The target is a gene transfer agent protein from Rhodobacterales.

Target sequence: MSASEEVQNLIQTTLRADAEVGSIVGDRIYDQAPPGTSRIYPDITFGPSDYAPENLQCLTSREETFQLDCWTRDHGRLASCRVLVDAVKDALHNADLSLSTNALVLIQVEQVRVFRDPDGLTGHGVIQVTASVEEAA

Starting nanobody, numbered sequentially along the chain: QVQLVESGGGLVQAEGSLRLSCLVSGDILENSGVGWYRQAPGKQREFVARIGSLGSILYADSVRGRFTISKDNSKKTLYLQMGSLQPEDTAVYYCRLRFRKIYWGQGTQVTVSS

Predicted starting complex, target first:
Amino acid sequence: MSASEEVQNLIQTTLRADAEVGSIVGDRIYDQAPPGTSRIYPDITFGPSDYAPENLQCLTSREETFQLDCWTRDHGRLASCRVLVDAVKDALHNADLSLSTNALVLIQVEQVRVFRDPDGLTGHGVIQVTASVEEAA
Amino acid sequence: QVQLVESGGGLVQAEGSLRLSCLVSGDILENSGVGWYRQAPGKQREFVARIGSLGSILYADSVRGRFTISKDNSKKTLYLQMGSLQPEDTAVYYCRLRFRKIYWGQGTQVTVSS
Repeated sequence: MSASEEVQNLIQTTLRADAEVGSIVGDRIYDQAPPGTSRIYPDITFGPSDYAPENLQCLTSREETFQLDCWTRDHGRLASCRVLVDAVKDALHNADLSLSTNALVLIQVEQVRVFRDPDGLTGHGVIQVTASVEEAA
Repeated sequence: QVQLVESGGGLVQAEGSLRLSCLVSGDILENSGVGWYRQAPGKQREFVARIGSLGSILYADSVRGRFTISKDNSKKTLYLQMGSLQPEDTAVYYCRLRFRKIYWGQGTQVTVSS
């Protein structure tokens, strides 16, 4: 399992296990959300991800960056989206978490944005998460 | 070491009110997600209310409109004002703070008689 896959799985299991996040979205944390008529809001989806190798002076580490998208529908109001984003941040930011194969050095929420989608009805929270991982040799 | 000390529990009649307090050691209350959970005998600990680290407030549906969560950073204290109490609210109430990891207080008993 790649470090990127391991970190994404950790994020998903951590959020699904969190009582406050779960009270909002239940298990609705997707890599790909169901199609529109089957989709139930609020939910969380994974967005773009990337990594940057940091193999300096015999270190086998890298920084994984993930986007999480929080989606709410509350008649165009954004307060419910801010509540969800806050819960997700609190579950992940500087959390003491462990990977099974690689070593998680640090996980942080770097940026949070909340805005209304063009449809005027959907709240969208964008959360940028970074994980510093020391790969097993 | 982070310590959380709850107080304010007790016996109250139905439709009564109580205010719970949670004193937080150190200077961490302001920047931490904080909240209240409760556990009735034979049941799992359940979420009641929280103030997130970004300031948002969330209530469980069962307490919305009856309970109010607040905090005073200068007094390092988290509060839960409980109104319109019912026997179903009987539980040990726990303060919970998230600062790198989750910390729990010892709990304070709330008993609501019919």

All structures and effects described here were predicted by computation, and none was measured.

## Mutant 1: position 100

When glycine was introduced in place of Arg100, in the nanobody's CDR3, predicted binding improved. The arginine had formed a backbone-to-backbone hydrogen bond with the target's Asp96, whereas glycine only grazed the target loop from His93 to Asp96. The contacts did not explain the gain, though shedding a side chain may have let CDR3 settle more comfortably. This mutant became the working design.

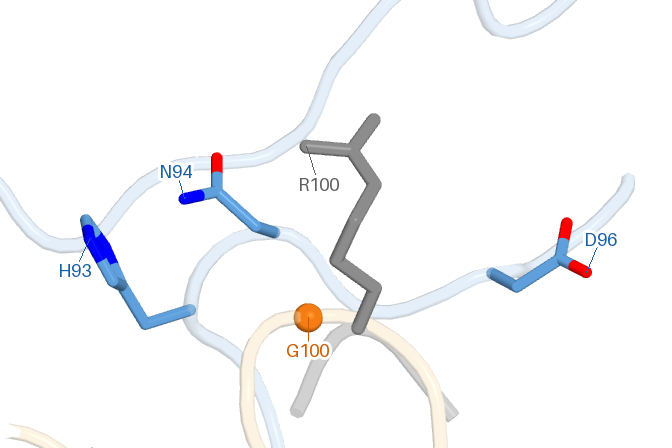
Glycine in place of Arg100 near the target's His93, Asn94 and Asp96, with the old side chain gray, the new residue orange and target residues blue. These views use one predicted model apiece and draw its polar contacts as dashes; a bond that most other predictions lack is treated as absent in the text.

## Mutant 2: position 100

Glutamine in place of Gly100 was predicted to be unfavorable for binding. It exchanged glycine's light touch on the target loop for a restored backbone hydrogen bond to the target's Asp96. That bond thus appeared to be worth less than whatever glycine offered, perhaps small size or flexibility. Glycine stayed.

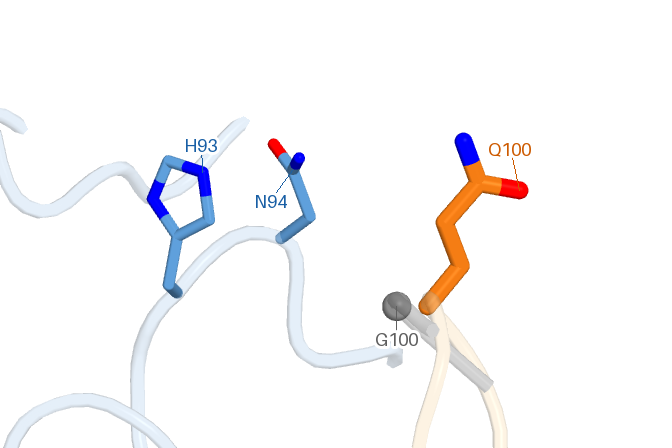
Glutamine in place of Gly100, with the target's His93 and Asn94.

## Mutant 3: position 54

With arginine in place of Leu54, in CDR2, predicted affinity fell far below that of the working design. Like leucine, arginine hydrogen-bonded through its backbone to the target's Asp86 and lay against Asp86 and Lys89, and it also reached Val112. The extra contact did not help, possibly because it came with a positive charge beside Lys89. Leucine was kept.

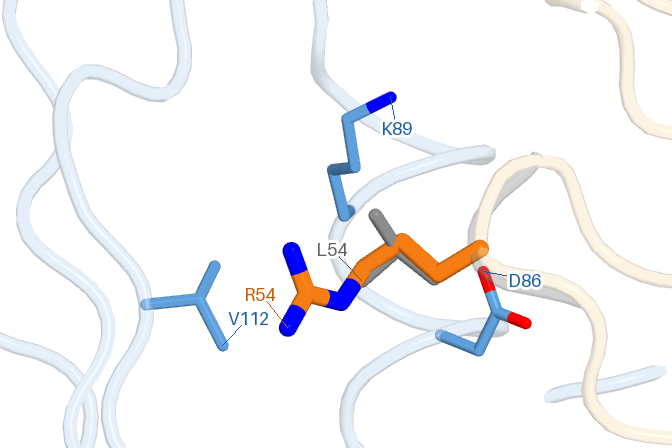
Arginine in place of Leu54, with the target's Asp86, Lys89 and Val112.

## Mutant 4: position 56

When proline took the place of Ser56 in CDR2, modelled binding was greatly weakened. Serine had rested on the target's Val83 and Asp86, bonding to Asp86 through both backbone and side chain. Proline touched these residues and Arg82, but with neither an amide hydrogen nor a hydroxyl it made neither bond.

The nanobody's Gly55 also lost its bond to Asp86, and its Arg50 traded a hydrogen bond to the Val83 backbone for a salt bridge with Asp90. The loop's hold on Asp86 seemed to have loosened, and the mutation was dropped.

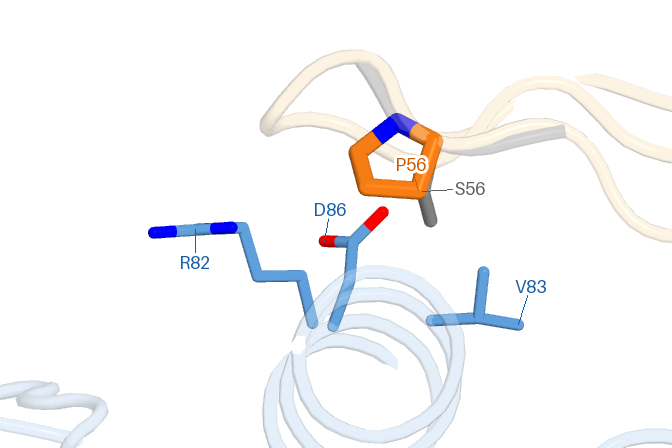
Proline in place of Ser56, with the target's Arg82, Val83 and Asp86.

## Mutant 5: position 56

Isoleucine in place of Ser56 was computed to be highly unfavorable for binding. The complex could not be modelled reliably, so there were no new contacts to inspect. Plausibly, replacing the hydroxyl with a larger hydrocarbon left the carboxylate of the target's Asp86 covered and short of a partner. Serine remained.

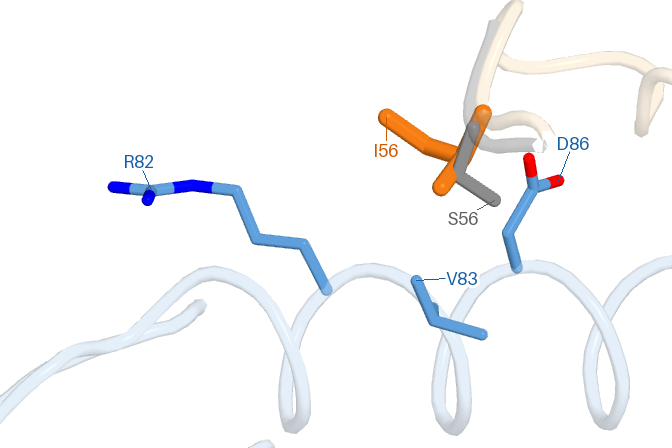
Isoleucine in place of Ser56, with the target's Arg82, Val83 and Asp86.

## Mutant 6: position 50

With leucine in place of Arg50, in CDR2, predicted affinity diminished. Arginine had formed salt bridges with the target's Glu20 and Asp86, bonded to the Val83 backbone and packed against Glu20 and Ala87. Leucine merely brushed Glu20.

On the nanobody, Phe47 lost contact with Glu20 and Leu58 with both Glu20 and Ile24, although Arg98 gained a salt bridge to Glu20. This acidic patch appeared to suit a long, positive side chain, and arginine was retained.

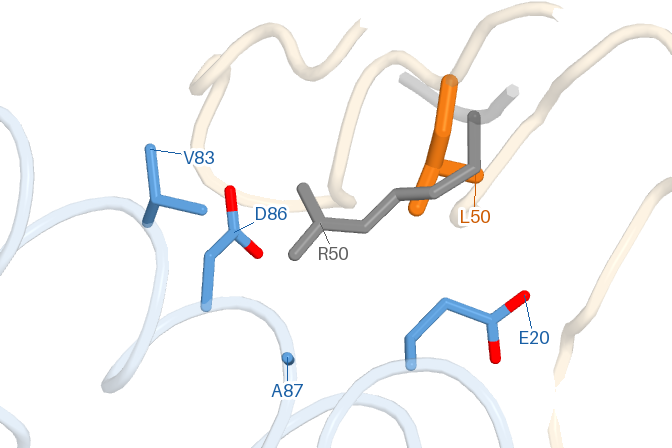
Leucine in place of Arg50, with the target's Glu20, Val83, Asp86 and Ala87.

## Mutant 7: position 53

When arginine was introduced in place of Ser53 in CDR2, predicted binding weakened sharply. Serine had bonded through its backbone to the target's Asp86 and Asp90, and through its side chain to Lys89 and Asp90. The mutant yielded no trustworthy arrangement of the complex. Despite the nearby acids, arginine was probably too long for such a close fit, and it was not adopted.

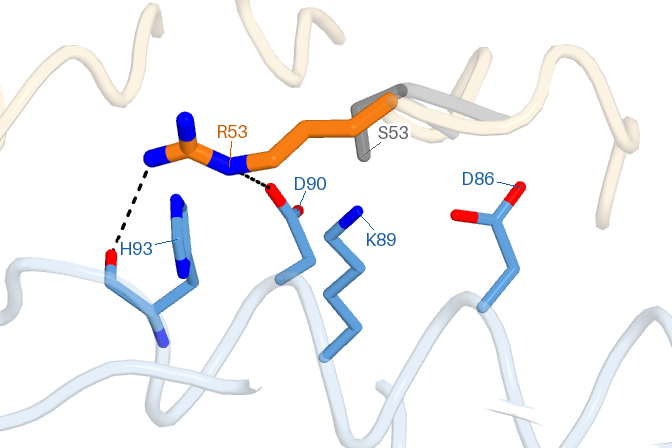
Arginine in place of Ser53, with the target's Asp86, Lys89, Asp90 and His93.

## Mutant 8: position 56

Glycine in place of Ser56 was unfavorable for predicted binding, though less so than proline or isoleucine. It preserved the backbone bond to the target's Asp86 but gave up serine's side-chain bond and packing. The nanobody's Arg50 let go of Val83 and Asp86 and paired with Asp90. Backbone bonding alone seemed insufficient here, so serine stayed.

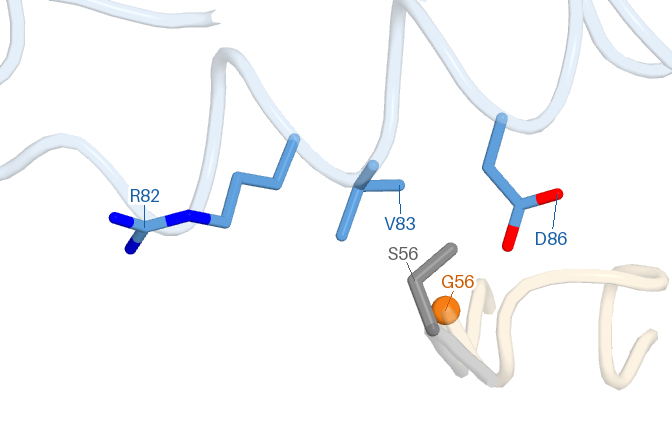
Glycine in place of Ser56, with the target's Arg82, Val83 and Asp86.

## Mutant 9: position 99

With aspartate in place of Phe99, in CDR3, predicted affinity rose above that of the working design. Neither residue made a lasting contact with the target, but the neighboring Arg98 gained a salt bridge to the target's Glu20. The benefit was presumably indirect, perhaps through a shift in the loop that positioned this arginine. The mutation joined Gly100 in the working design.

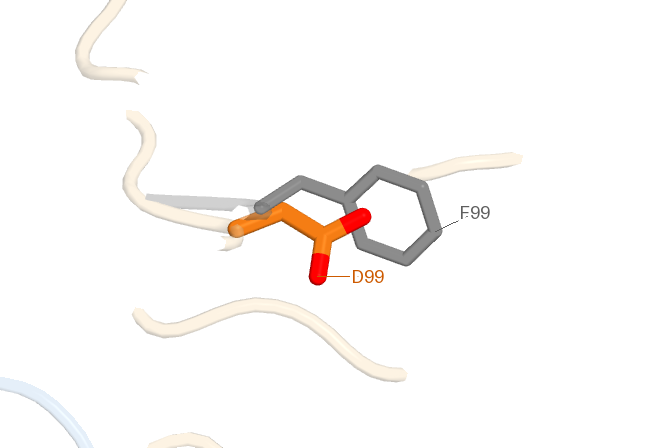
Aspartate in place of Phe99, with no target residue close enough to be drawn.

## Mutant 10: position 100

When tyrosine took the place of Gly100, modelled binding was weakened. Glycine had skimmed the target from His93 to Asp96, and the much larger ring only skimmed Asn94, Ala95 and Asp96. As with arginine and glutamine, a side chain here seemed to cost more than it earned. Glycine was kept.

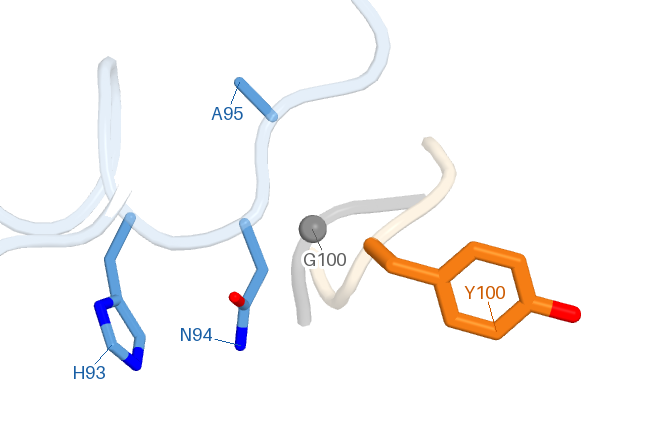
Tyrosine in place of Gly100, with the target's His93, Asn94 and Ala95.

## Mutant 11: position 53

Alanine in place of Ser53 was predicted to be unfavorable for binding. The backbone bonds to the target's Asp86 and Asp90 survived, while the side-chain bonds to Lys89 and Asp90 disappeared with the hydroxyl. A hydroxyl can both accept from lysine and donate to aspartate, which probably explained why small size alone was not enough. Serine was retained.

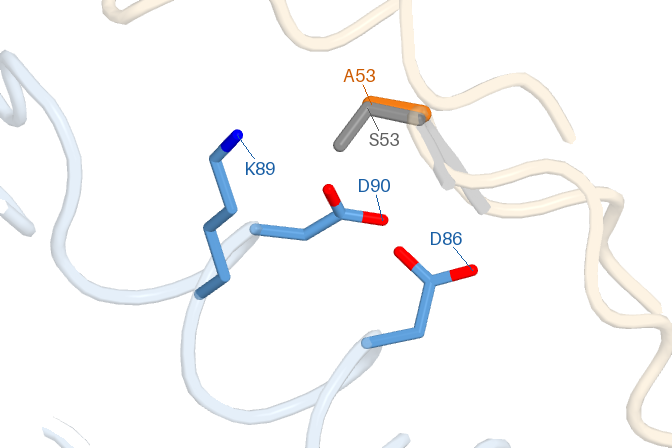
Alanine in place of Ser53, with the target's Asp86, Lys89 and Asp90.

## Mutant 12: position 54

With proline in place of Leu54, computed affinity dropped steeply. No dependable binding position emerged to compare with leucine's packing on the target's Asp86 and Lys89. Proline cannot donate the backbone hydrogen bond that leucine made to Asp86, and its ring may also have distorted the CDR2 turn. The working design was unchanged.

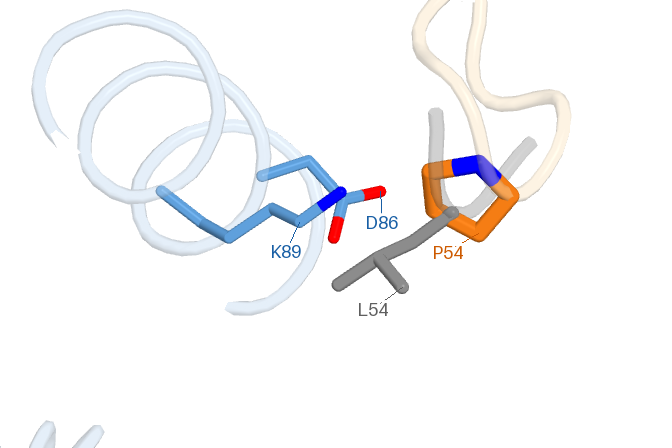
Proline in place of Leu54, with the target's Asp86 and Lys89.

## Mutant 13: position 58

When tryptophan was introduced in place of Leu58, on the flank of CDR2, predicted binding weakened. Leucine had fitted against the target's Glu20, Ile24 and Val83, spanning two helices, but tryptophan met only Val83. The nanobody's Phe47 came away from Glu20, and its Arg50 lost contact with Ala87 and the Val83 backbone. The broad ring likely held its neighbors off the surface, and leucine stayed.

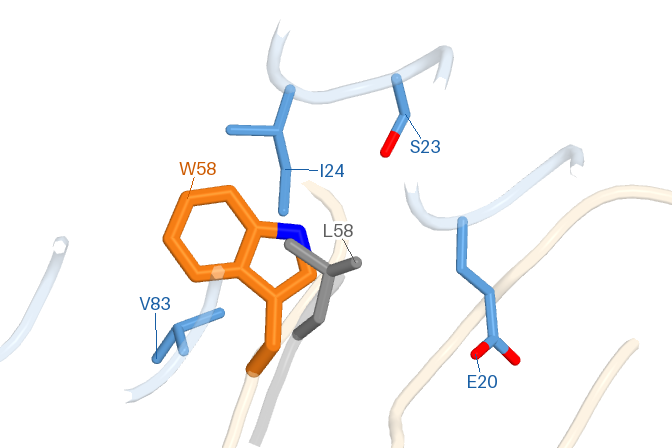
Tryptophan in place of Leu58, with the target's Glu20, Ser23, Ile24 and Val83.

## Mutant 14: position 98

Lysine in place of Arg98, in CDR3, was unfavorable for modelled binding. It still lay against the target's Asp90 and bonded to its backbone, but arginine's salt bridges to Asp18 and Glu20 were gone. Since the charge was unchanged, the longer reach and multiple donors of the guanidinium group were probably what mattered. Arginine was kept.

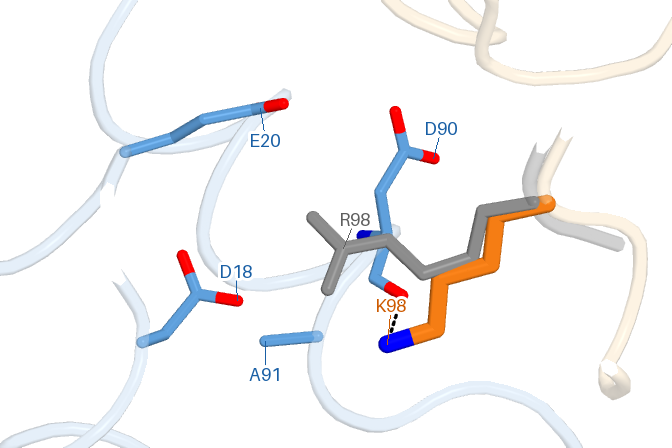
Lysine in place of Arg98, with the target's Asp18, Glu20, Asp90 and Ala91.

## Mutant 15: position 54

With phenylalanine in place of Leu54, predicted affinity was greatly diminished. The modelled complex was too uncertain to show what became of leucine's contacts with the target's Asp86 and Lys89. Hydrophobicity alone was apparently insufficient, and together with arginine and proline, this suggested a need for leucine's particular size and shape. The mutation was discarded.

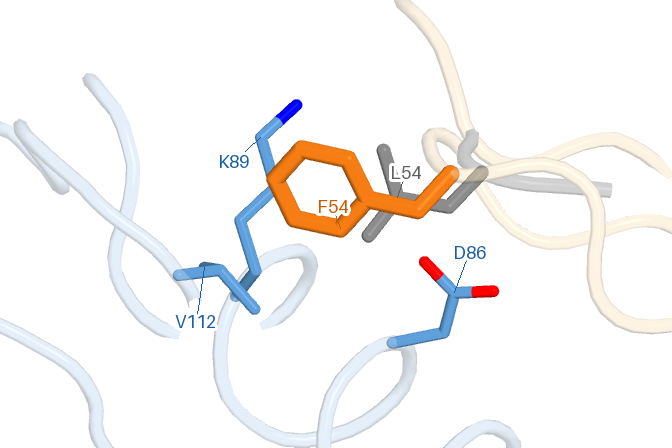
Phenylalanine in place of Leu54, with the target's Asp86, Lys89 and Val112.

## Mutant 16: position 56

When threonine was introduced in place of Ser56, predicted binding improved. It retained both hydrogen bonds to the target's Asp86 and the packing on Val83 and Asp86, and added contact with Arg82, while the nanobody's Arg50 lost touch with Ala87.

The extra methyl group probably filled space without sacrificing the hydroxyl that proline, isoleucine and glycine all lacked. Threonine entered the working design.

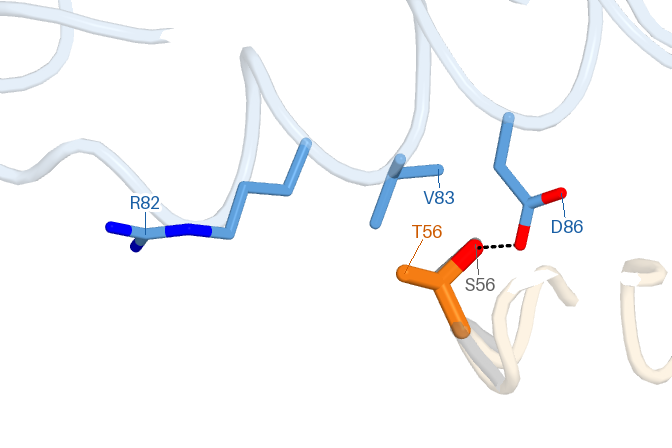
Threonine in place of Ser56, with the target's Arg82, Val83 and Asp86.

## Mutant 17: position 52

Tyrosine in place of Gly52, in CDR2, was predicted to be strongly unfavorable for binding. Glycine had made only faint contact with the target's Asp86 and Asp90, whereas tyrosine pressed against both, along with Val83 and Ala87. The nanobody's Leu54 also reached Val112, and its Arg98 reached Ala91.

However, the framework residues Tyr37 and Phe47 lost their hydrogen bond and packing, respectively, with the target's Glu20, and Arg50 lost its bond to the Val83 backbone. The ring seemed to act as a wedge, creating local contacts while displacing established ones. Glycine remained.

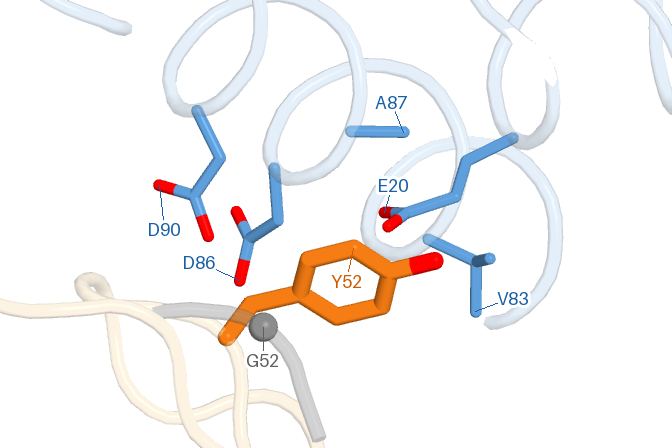
Tyrosine in place of Gly52, with the target's Glu20, Val83, Asp86, Ala87 and Asp90.

## The final design and what the target favored

The best design was mutant 16, carrying threonine in place of Ser56, aspartate in place of Phe99 and glycine in place of Arg100. It was predicted to bind far better than the starting nanobody, with a confidently modelled interface.

Final sequence: QVQLVESGGGLVQAEGSLRLSCLVSGDILENSGVGWYRQAPGKQREFVARIGSLGTILYADSVRGRFTISKDNSKKTLYLQMGSLQPEDTAVYYCRLRDGKIYWGQGTQVTVSS

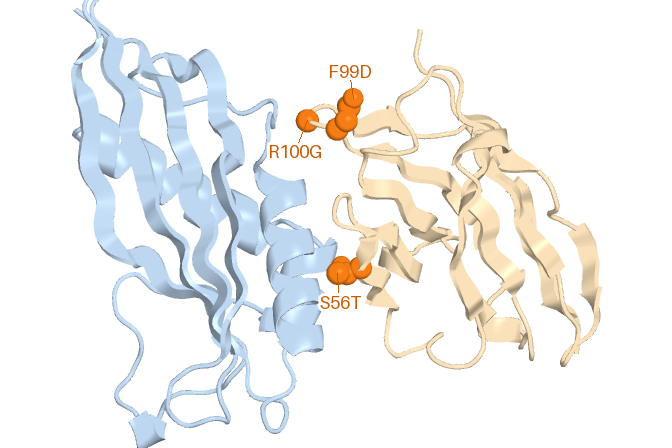
The whole final complex, with the target pale blue, the nanobody pale orange and the side chains that differ from the start shown as orange spheres.

The predictions favored a binder that supplied hydrogen bonds and well-placed positive charges to two acidic patches. At the target's Asp86 and Asp90, this meant the CDR2 backbone from positions 53 to 56, supported by small hydroxyl side chains: serine at 53 and, best of those tried, threonine at 56. Leucine was preferred at 54, against the target's Lys89, and at 58, against Ile24 and Val83.

At the target's Glu20, the nanobody's Arg50, Arg96 and Arg98 supplied salt bridges, with Arg98 also reaching Asp18. Tyr37 and Phe47 completed that patch, though they and Arg96 were never varied. Further along CDR3, the predictions favored aspartate at 99 and glycine at 100, neither of which gripped the target directly.

They argued against bulky residues at 52, 53, 54 and 58, proline at 54 or 56, removing the hydroxyl at 53 or 56, and giving up arginine at 50 or 98. Added contact was favored only where the existing hydrogen bonds survived, and even then the side chain had to suit its site.